Mutating a nanobody against UPF0102 protein A3K52_02225

The starting design was a 122-residue nanobody that lay against its target, UPF0102 protein A3K52_02225 from Candidatus Roizmanbacteria, using both its loops and its framework. All structures and binding changes described here were computational predictions, unconfirmed by measurement. Numbering runs sequentially along each chain, without an antibody scheme.

Target sequence: MMPSSTQVGKLGEKIATDFLTTKGFMIKERNFRTKSGEIDIIAQKDRTIFFIEVKTRVGIKKGKPYESVTPRKLSHLKHTSELYVLQNNLKTYKLSLNVISIILSKDQKVQKLDYFDDVML

Starting nanobody: QVQLVESGGGSVQAGGSLRLSCAASGSSFSDANFGWYRQAPGKQRELVAAINNSDSALYADFVKGRFTISRDNAKNTVYLQMNSLKPEDTAVYYCKARPIRISNYSGRDDYWGQGTQVTVSS

Computed backbone of the complex, before any changes:
């Protein structure tokens, strides 16, 4: 039985949250939504706010692993992150846009987790 | 401290190929994530490709399939193979290194090269 894309996405976000917590990040927000966009995970470490897009897939592509992201999605994340900063008075913090890529087996176990830090700018 | 030197840029006709190189000096090459970015006149700098320390790659959607990022830890060099080049690929291409800092984000730890020009004629 194959899980829905929504169920896969939610599991991926939980896995990413646990990963970040294990690495000492403080999770500030999940699924931050505005009319202009959504950010999957917002986390902090030291004086940096990390805005994270989580991409989750089932199965492994042939050849070397890779992931893709649209420039519009990254621009959207940047705009939404700036709104979050204004709403929370975080102008003195460094901002970092990040991607976490998770590959799950068909039985929903993590086969690979890749973190791509600071992919904008 | 990491120093980055890009090379391999130049002028090419549409449909042609170029291979960019980013030679890194410093003790943290294998422990860094690398990326290629580009900036066309009047536009924002944008991600082209990134590679982590496990050789997994992330591409901007519009360049996937035409460009390949790779790294050679023995030579401390990151490459961008660019095939099927289009005039809209014309830009200055920059290499960026970030030491792996999931646990530490204090201070300035981004390293940029000075860029190499790529010009694609129609």
């Amino acid at each position: 039985m194959m899980p829905s894309s929504t169920q896969v996405g939610k599991l991926g976000e939980k896995i990413a949250t646990d990963f970040l917590t294990t690495k000492g990040f403080m999770i500030k927000e999940r699924n931050f939504r505005t009319k202009s966009g959504e950010i999957d995970i917002i986390a902090q470490k030291d004086r940096t706010i990390f805005f994270i897009e989580v991409k989750t897939r089932v199965g492994i592509k042939k050849g070397k692993p890779y992931e893709s992201v649209t420039p519009r999605k990254l621009s959207h994340l940047k705009h939404t992150s700036e709104l979050y900063v204004l709403q929370n008075n975080l102008k003195t913090y460094k901002l970092s846009l990040n991607v976490i890529s998770i590959i799950l087996s068909k039985d929903q176990k993590v086969q690979k987790l890749d973190y791509f830090d600071d992919v904008m700018l | 401290q990491v120093q980055l030197v890009e090379s391999g840029g130049g002028s090419v006709q549409a449909g042609g190929s170029l291979r960019l190189s980013c030679a890194a000096s410093g003790s943290s090459f294998s422990d860094a994530n690398f990326g290629w970015y580009r900036q066309a006149p009047g536009k924002q700098r944008e991600l082209v490709a990134a590679i982590n320390n496990s050789d997994s790659a992330l591409y901007a959607d519009f360049v996937k399939g035409r460009f390949t990022i790779s790294r050679d830890n023995a030579k401390n060099t990151v490459y961008l193979q660019m095939n099927s080049l289009k005039p809209e690929d014309t830009a200055v291409y920059y290499c960026k290194a970030r030491p792996i800092r999931i646990s530490n984000y204090s201070g300035r730890d981004d390293y940029w090269g000075q860029g190499t020009q790529v010009t694609v004629s129609s």

CDR2 ran alongside the target's strand from Y66 to V69, with binder residues A57, Y59 and D61 making backbone hydrogen bonds. Binder L58 lay among target V69, V99, F116 and V119. The framework met target P71, L74 and the C-terminal tail, while CDR3 faced the tail's acidic D117 and D118. Each round mutated the best design so far, called the template.

Round 1 combined D55I in CDR2 with N104Y in CDR3. The old residues only grazed target P65 and D46, respectively. The pair was predicted to destabilize the complex and was dropped. The variant could not be placed reliably, and such marginal original contacts did not explain the loss.

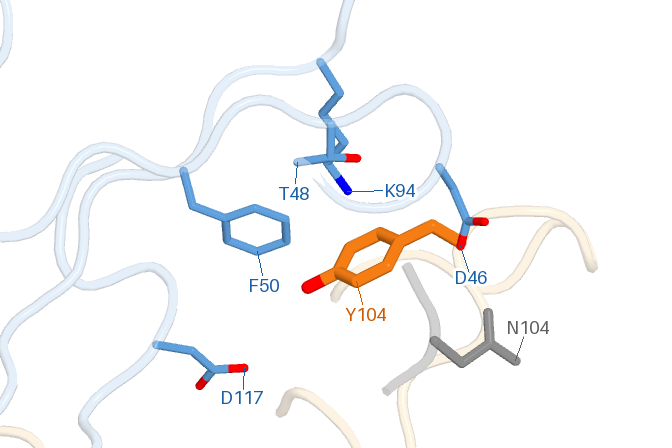
N104Y overlaid on the template's pose near target D46, T48 and F50, with the old side chain gray, the new one orange and target residues blue. Here and below, any dashes link polar atoms that lie close in one sampled model; some don't hold up in repeat predictions, and the text doesn't count them.

Round 2 made K96D and Y105A in CDR3. K96 had formed a salt bridge with target D118 and bonded to its backbone, while Y105 rested against target F50. The variant was superior by the score and became the template. D96 found no lasting partner, but A105 touched target K45 and F50, and binder R101 engaged target D117 and D118. Removing the bulky tyrosine may have let the loop settle differently, although neither mutation was tested alone.

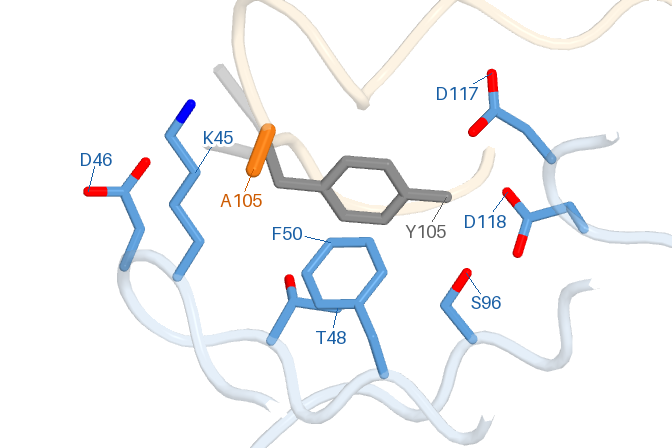
Y105A with target K45, D46, T48 and F50.

In round 3, S56T altered a CDR2 serine hydrogen-bonded to target K112 and D114, and I100K replaced a CDR3 residue that skimmed target D117. They were predicted to be tolerated, with no gain, and the template stayed. T56 kept the hydroxyl's bonds and added contact with target P65, while K100 found no steady partner. The pose shifted and binder R101 lost its bonds to the acidic pair, perhaps offsetting the added packing.

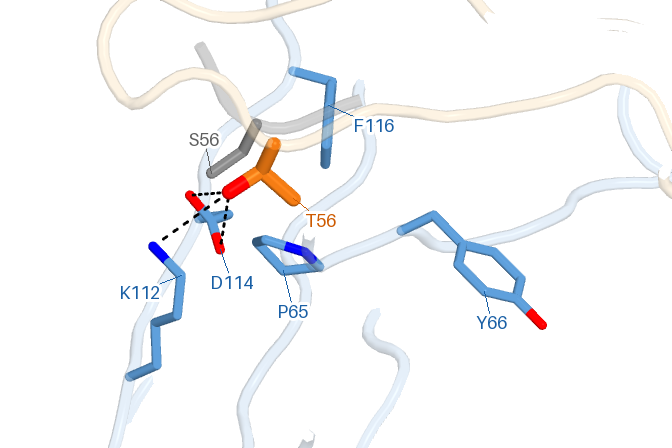
S56T with target P65, K112, D114 and F116.

Round 4 paired N52T with R108S. N52, in CDR2, hydrogen-bonded to target D114 and leaned on F116, and R108, in CDR3, lay against target D118. The mutations were predicted to be severely damaging, and no trustworthy pose emerged. Threonine may have been too short to reach D114, and serine removed a positive charge from an acidic neighborhood. Either could have been responsible.

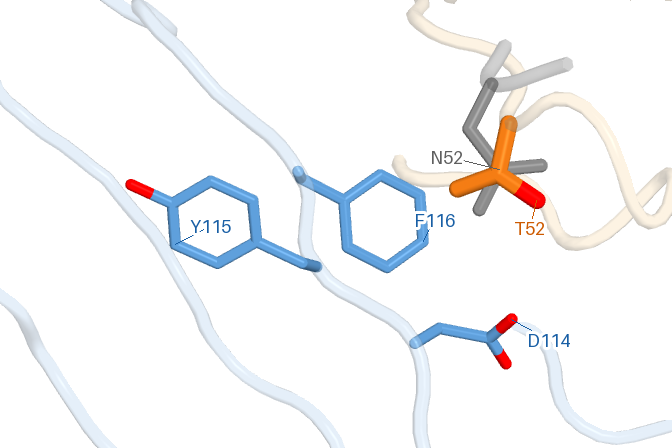
N52T with target D114, Y115 and F116.

Round 5 introduced N33Y and N52Y. N33, in CDR1, had only light contact with target D117, while N52 held its bond to target D114. This variant was far inferior by the score and had no dependable placement. The rings may have crowded the target around F116. Both replacements of N52 had now fared badly, suggesting a need for its compact amide, though each came with another mutation.

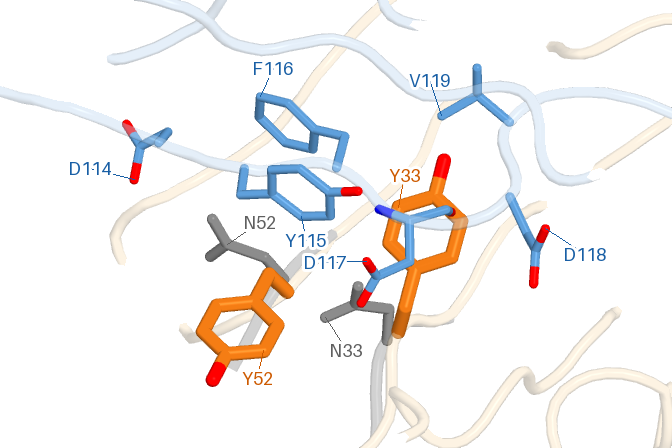
N33Y and N52Y overlaid on the template's pose beside target D114, Y115, F116 and D117.

Round 6 changed CDR2 with A50G and Y59L. A50 brushed target F116, and Y59 lay against target Y66 while pairing its backbone with E67 and V69. Together they were predicted to destabilize the complex, and the binding mode became uncertain. Leucine may have covered Y66 less well than a flat ring, or glycine may have loosened the binder's strand.

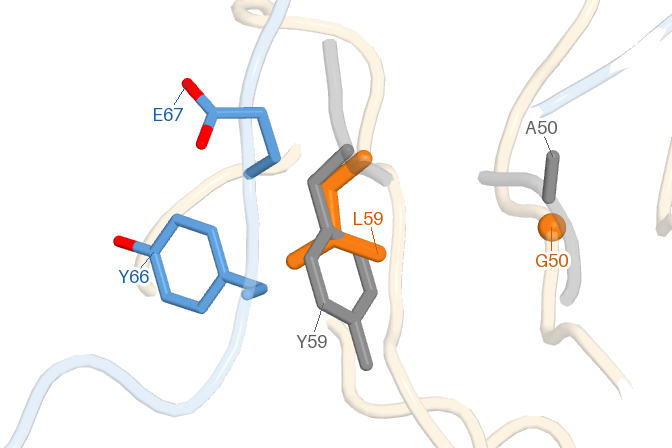
Y59L and A50G, with target Y66 and E67.

Round 7 brought A57L and I100N. A57 made a backbone hydrogen bond with target E67, and I100 was at the fringe of target D117. The score was essentially unchanged, so neither was kept. L57 preserved the bond and reached target Y66, but binder L58 lost touch with target V99. N100 remained peripheral. A bond made by the backbone probably left some freedom in the side chain at 57.

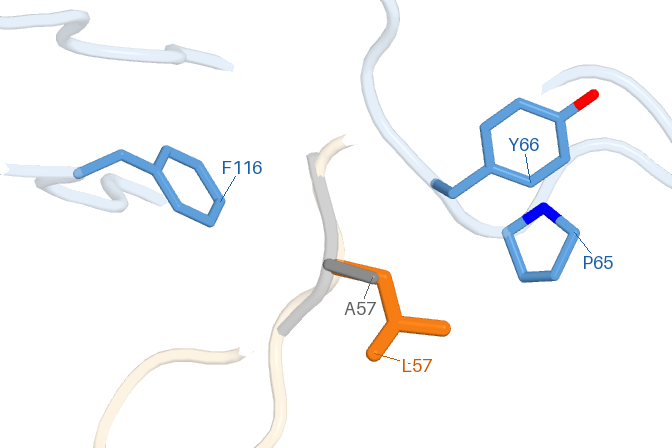
A57L with target P65, Y66 and F116.

In round 8, S56D replaced the serine bonded to target K112 and D114, and R98L replaced a CDR3 arginine that lay against target D118 and bonded to its backbone. The combination was predicted to destabilize the complex greatly, leaving no credible pose. Aspartate could have been repelled by D114, while leucine offered the acidic tail neither charge nor a side-chain hydrogen bond.

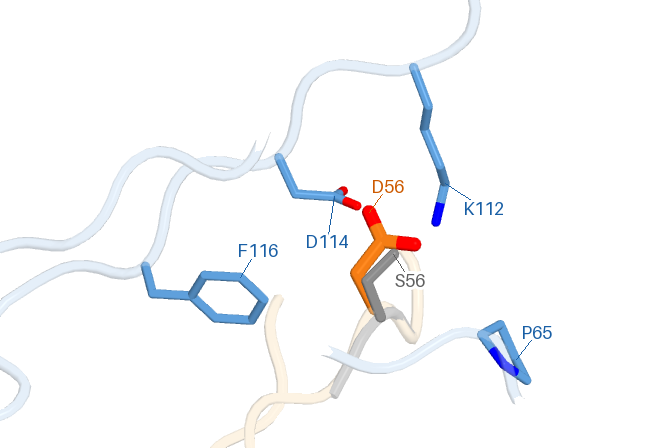
S56D overlaid on the template's pose near target K112, D114 and F116.

Round 9 tried I102Y and A105D in CDR3. I102 sat against target F19, F25 and Y115, and A105 against target K45 and F50. The pair was predicted to be tolerated without improving on the template. Y102 retained the aromatic neighbors and added target K23, whereas D105 lost regular contact. The patch evidently had room for a ring, and a gain there may have been canceled at 105.

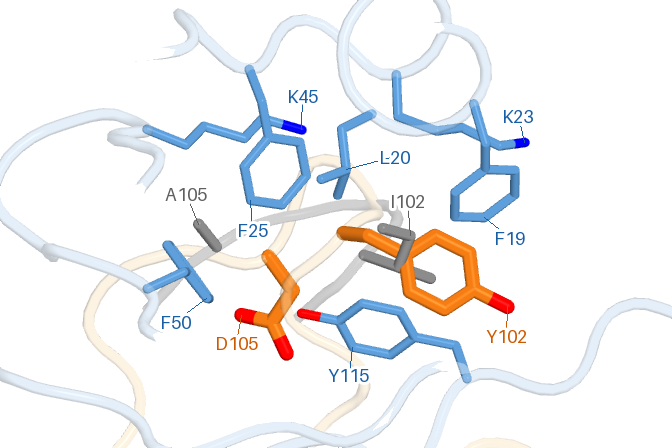
I102Y and A105D with target F19, K23, F25, K45, F50 and Y115.

Round 10 combined Y59F, at the ring contacting target Y66, with G107L, at a CDR3 glycine that just reached target K94. The variant scored level with the template and was set aside. F59 kept the ring contact and the backbone pairing, suggesting that the hydroxyl was dispensable. L107 made no consistent contact.

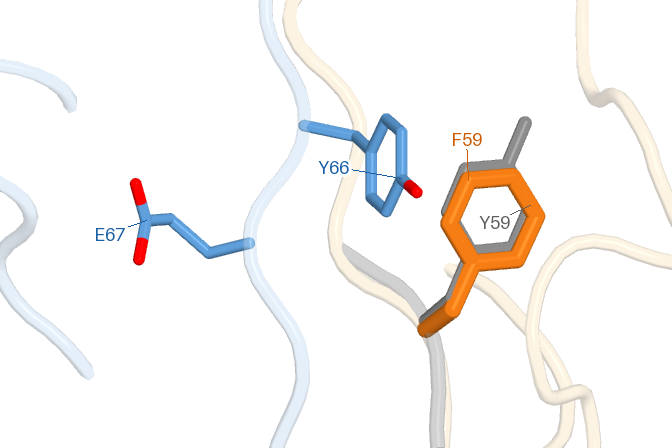
Y59F with target Y66 and E67.

Round 11 coupled R98L with G107P, again changing the arginine at target D118 and the glycine near target K94. The mutations were predicted to be highly damaging, and the complex could not be modelled with confidence. R98L was common to two large losses, which pointed to the arginine's importance, although proline could also have distorted the loop.

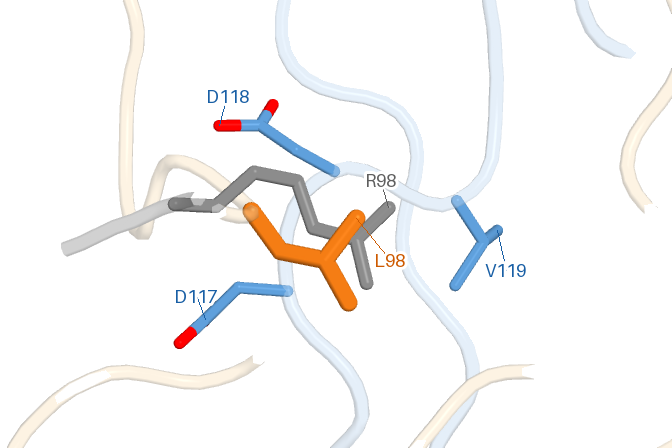
R98L overlaid on the template's pose beside target D117, D118 and V119.

Round 12 made N33Y, at the edge of target D117, and I102F, against target F19, F25 and Y115. The result was inferior by the score and was discarded. Y33 met target Y115 and F116, and F102 added target L20 and K23. However, binder L47 lost target L74, and binder A105 lost target K45 and F50. The larger side chains may have gained local packing at the expense of the overall fit.

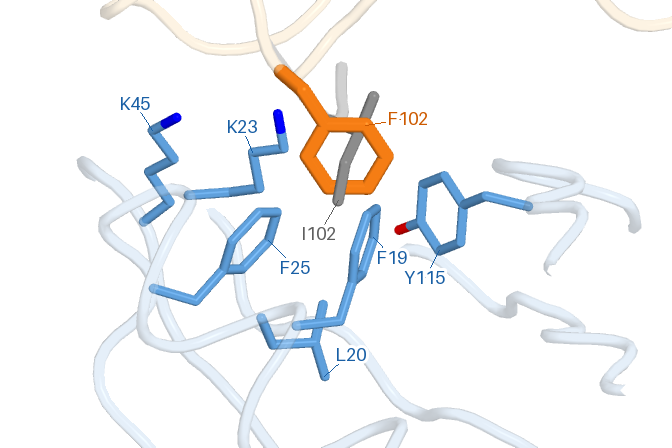
I102F with target F19, L20, K23, F25 and Y115.

Round 13 introduced S56G, I100V and D110S. S56 bonded to target K112 and D114, I100 grazed target D117, and D110, in CDR3, had no regular partner. The trio was predicted to be advantageous and became the template. G56 gave up the serine's hydrogen bonds, and all three new residues touched the target only lightly, so contacts did not explain the gain. Removing a negative charge near target D118 may have helped.

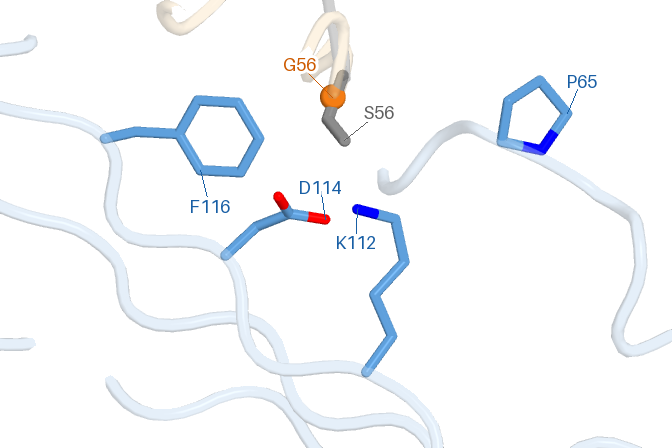
S56G with target K112, D114 and F116.

Round 14 made G56H, R101M and A105H. G56 lay lightly against target D114 and F116, and A105 touched target K45 and F50. R101 hydrogen-bonded to target S96 and D117 and formed a salt bridge with D118. The variant was far inferior by the score, with no reliable pose. Methionine could not reproduce the arginine's side-chain bonds, and either histidine might have added crowding.

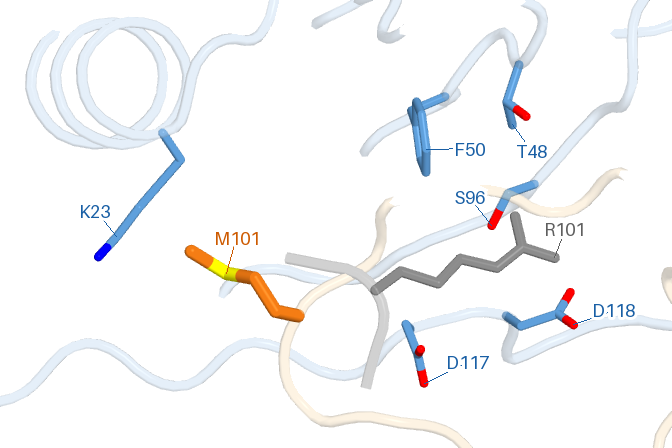
R101M with target S96, D117 and D118.

Round 15 paired N33Q with I102F. In this template N33 hydrogen-bonded to target D117, and I102 contacted target F19, K23, F25 and Y115. The mutations were predicted to stabilize the complex and were carried forward. Q33 bonded to the backbone of D117 and reached target F116, while F102 kept the same neighbors, although binder A105 again lost its contacts. Compared with round 12, this suggested that a flexible amide suited position 33 better than tyrosine, but the templates also differed.

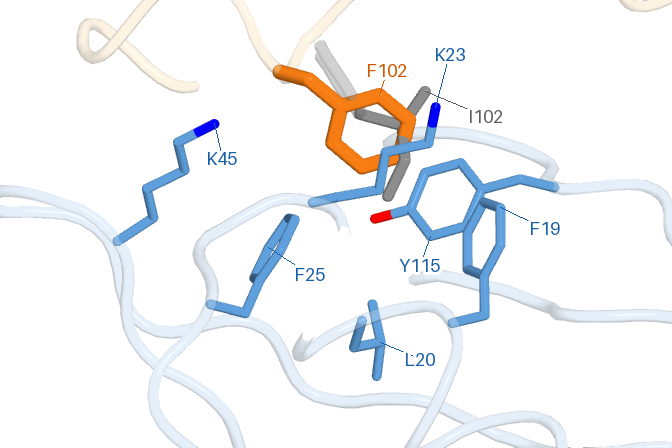
I102F with target F19, K23, F25 and Y115.

Round 16 combined A57E, at the residue paired by its backbone with target E67, and D96K, at an aspartate with no lasting contact. They were predicted to be advantageous and were kept. E57 preserved the pairing, and K96 recovered its original salt bridge and backbone bond with target D118. Binder R98 traded its bond to that backbone for a salt bridge with D117, and binder N52 gained a bond to the backbone of target Y115. Better charge matching was a plausible cause, which would mean round 2 improved despite K96D, though the lysine's effect was never isolated.

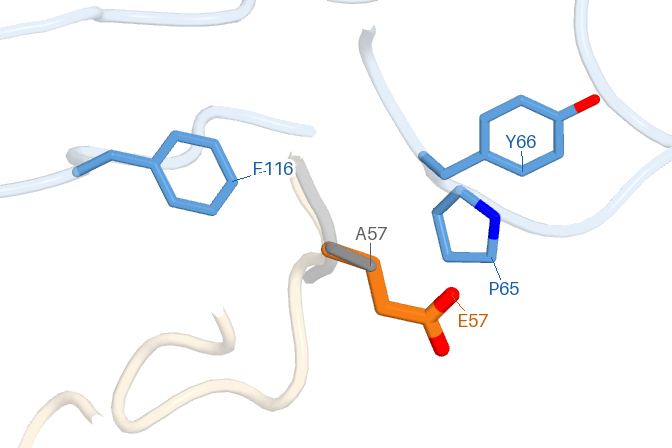
A57E with target P65, Y66 and F116.

This last template was the best design overall, carrying N33Q, S56G, A57E, I100V, I102F, Y105A and D110S. It was far superior to the start by the score, and its predicted interface was of moderate confidence.

Final nanobody: QVQLVESGGGSVQAGGSLRLSCAASGSSFSDAQFGWYRQAPGKQRELVAAINNSDGELYADFVKGRFTISRDNAKNTVYLQMNSLKPEDTAVYYCKARPVRFSNASGRDSYWGQGTQVTVSS

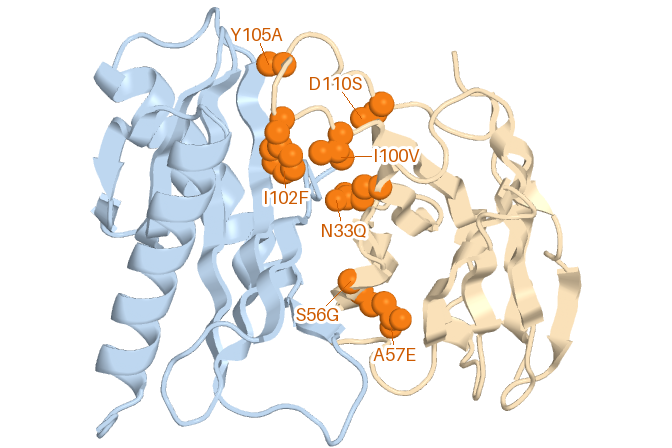
The final complex, with the target pale blue, the binder pale orange and side chains that differ from the start shown as orange spheres.

For this target, the predictions favored a binder that paired its backbone with target E67 and V69 through positions 57, 59 and 61, with an aromatic ring at 59 against target Y66. Hydrophobic contacts from binder L58 and framework Y37, L47, F62 and W112 completed that surface, though these residues were never varied. The favored design offered amides at 33 and 52 to target D114 through D117, and a large hydrophobic side chain at 102 to target F19, F25 and Y115. Around target D117 and D118, the predictions favored positive charge, with lysine at 96 and arginines kept at 98, 101 and 108. Small residues suited 56 and 105. With the caveat that mutations always came in groups, the predictions argued against replacing N52 or those arginines, and against tyrosine at 33, leucine at 59, or aspartate or histidine at 56.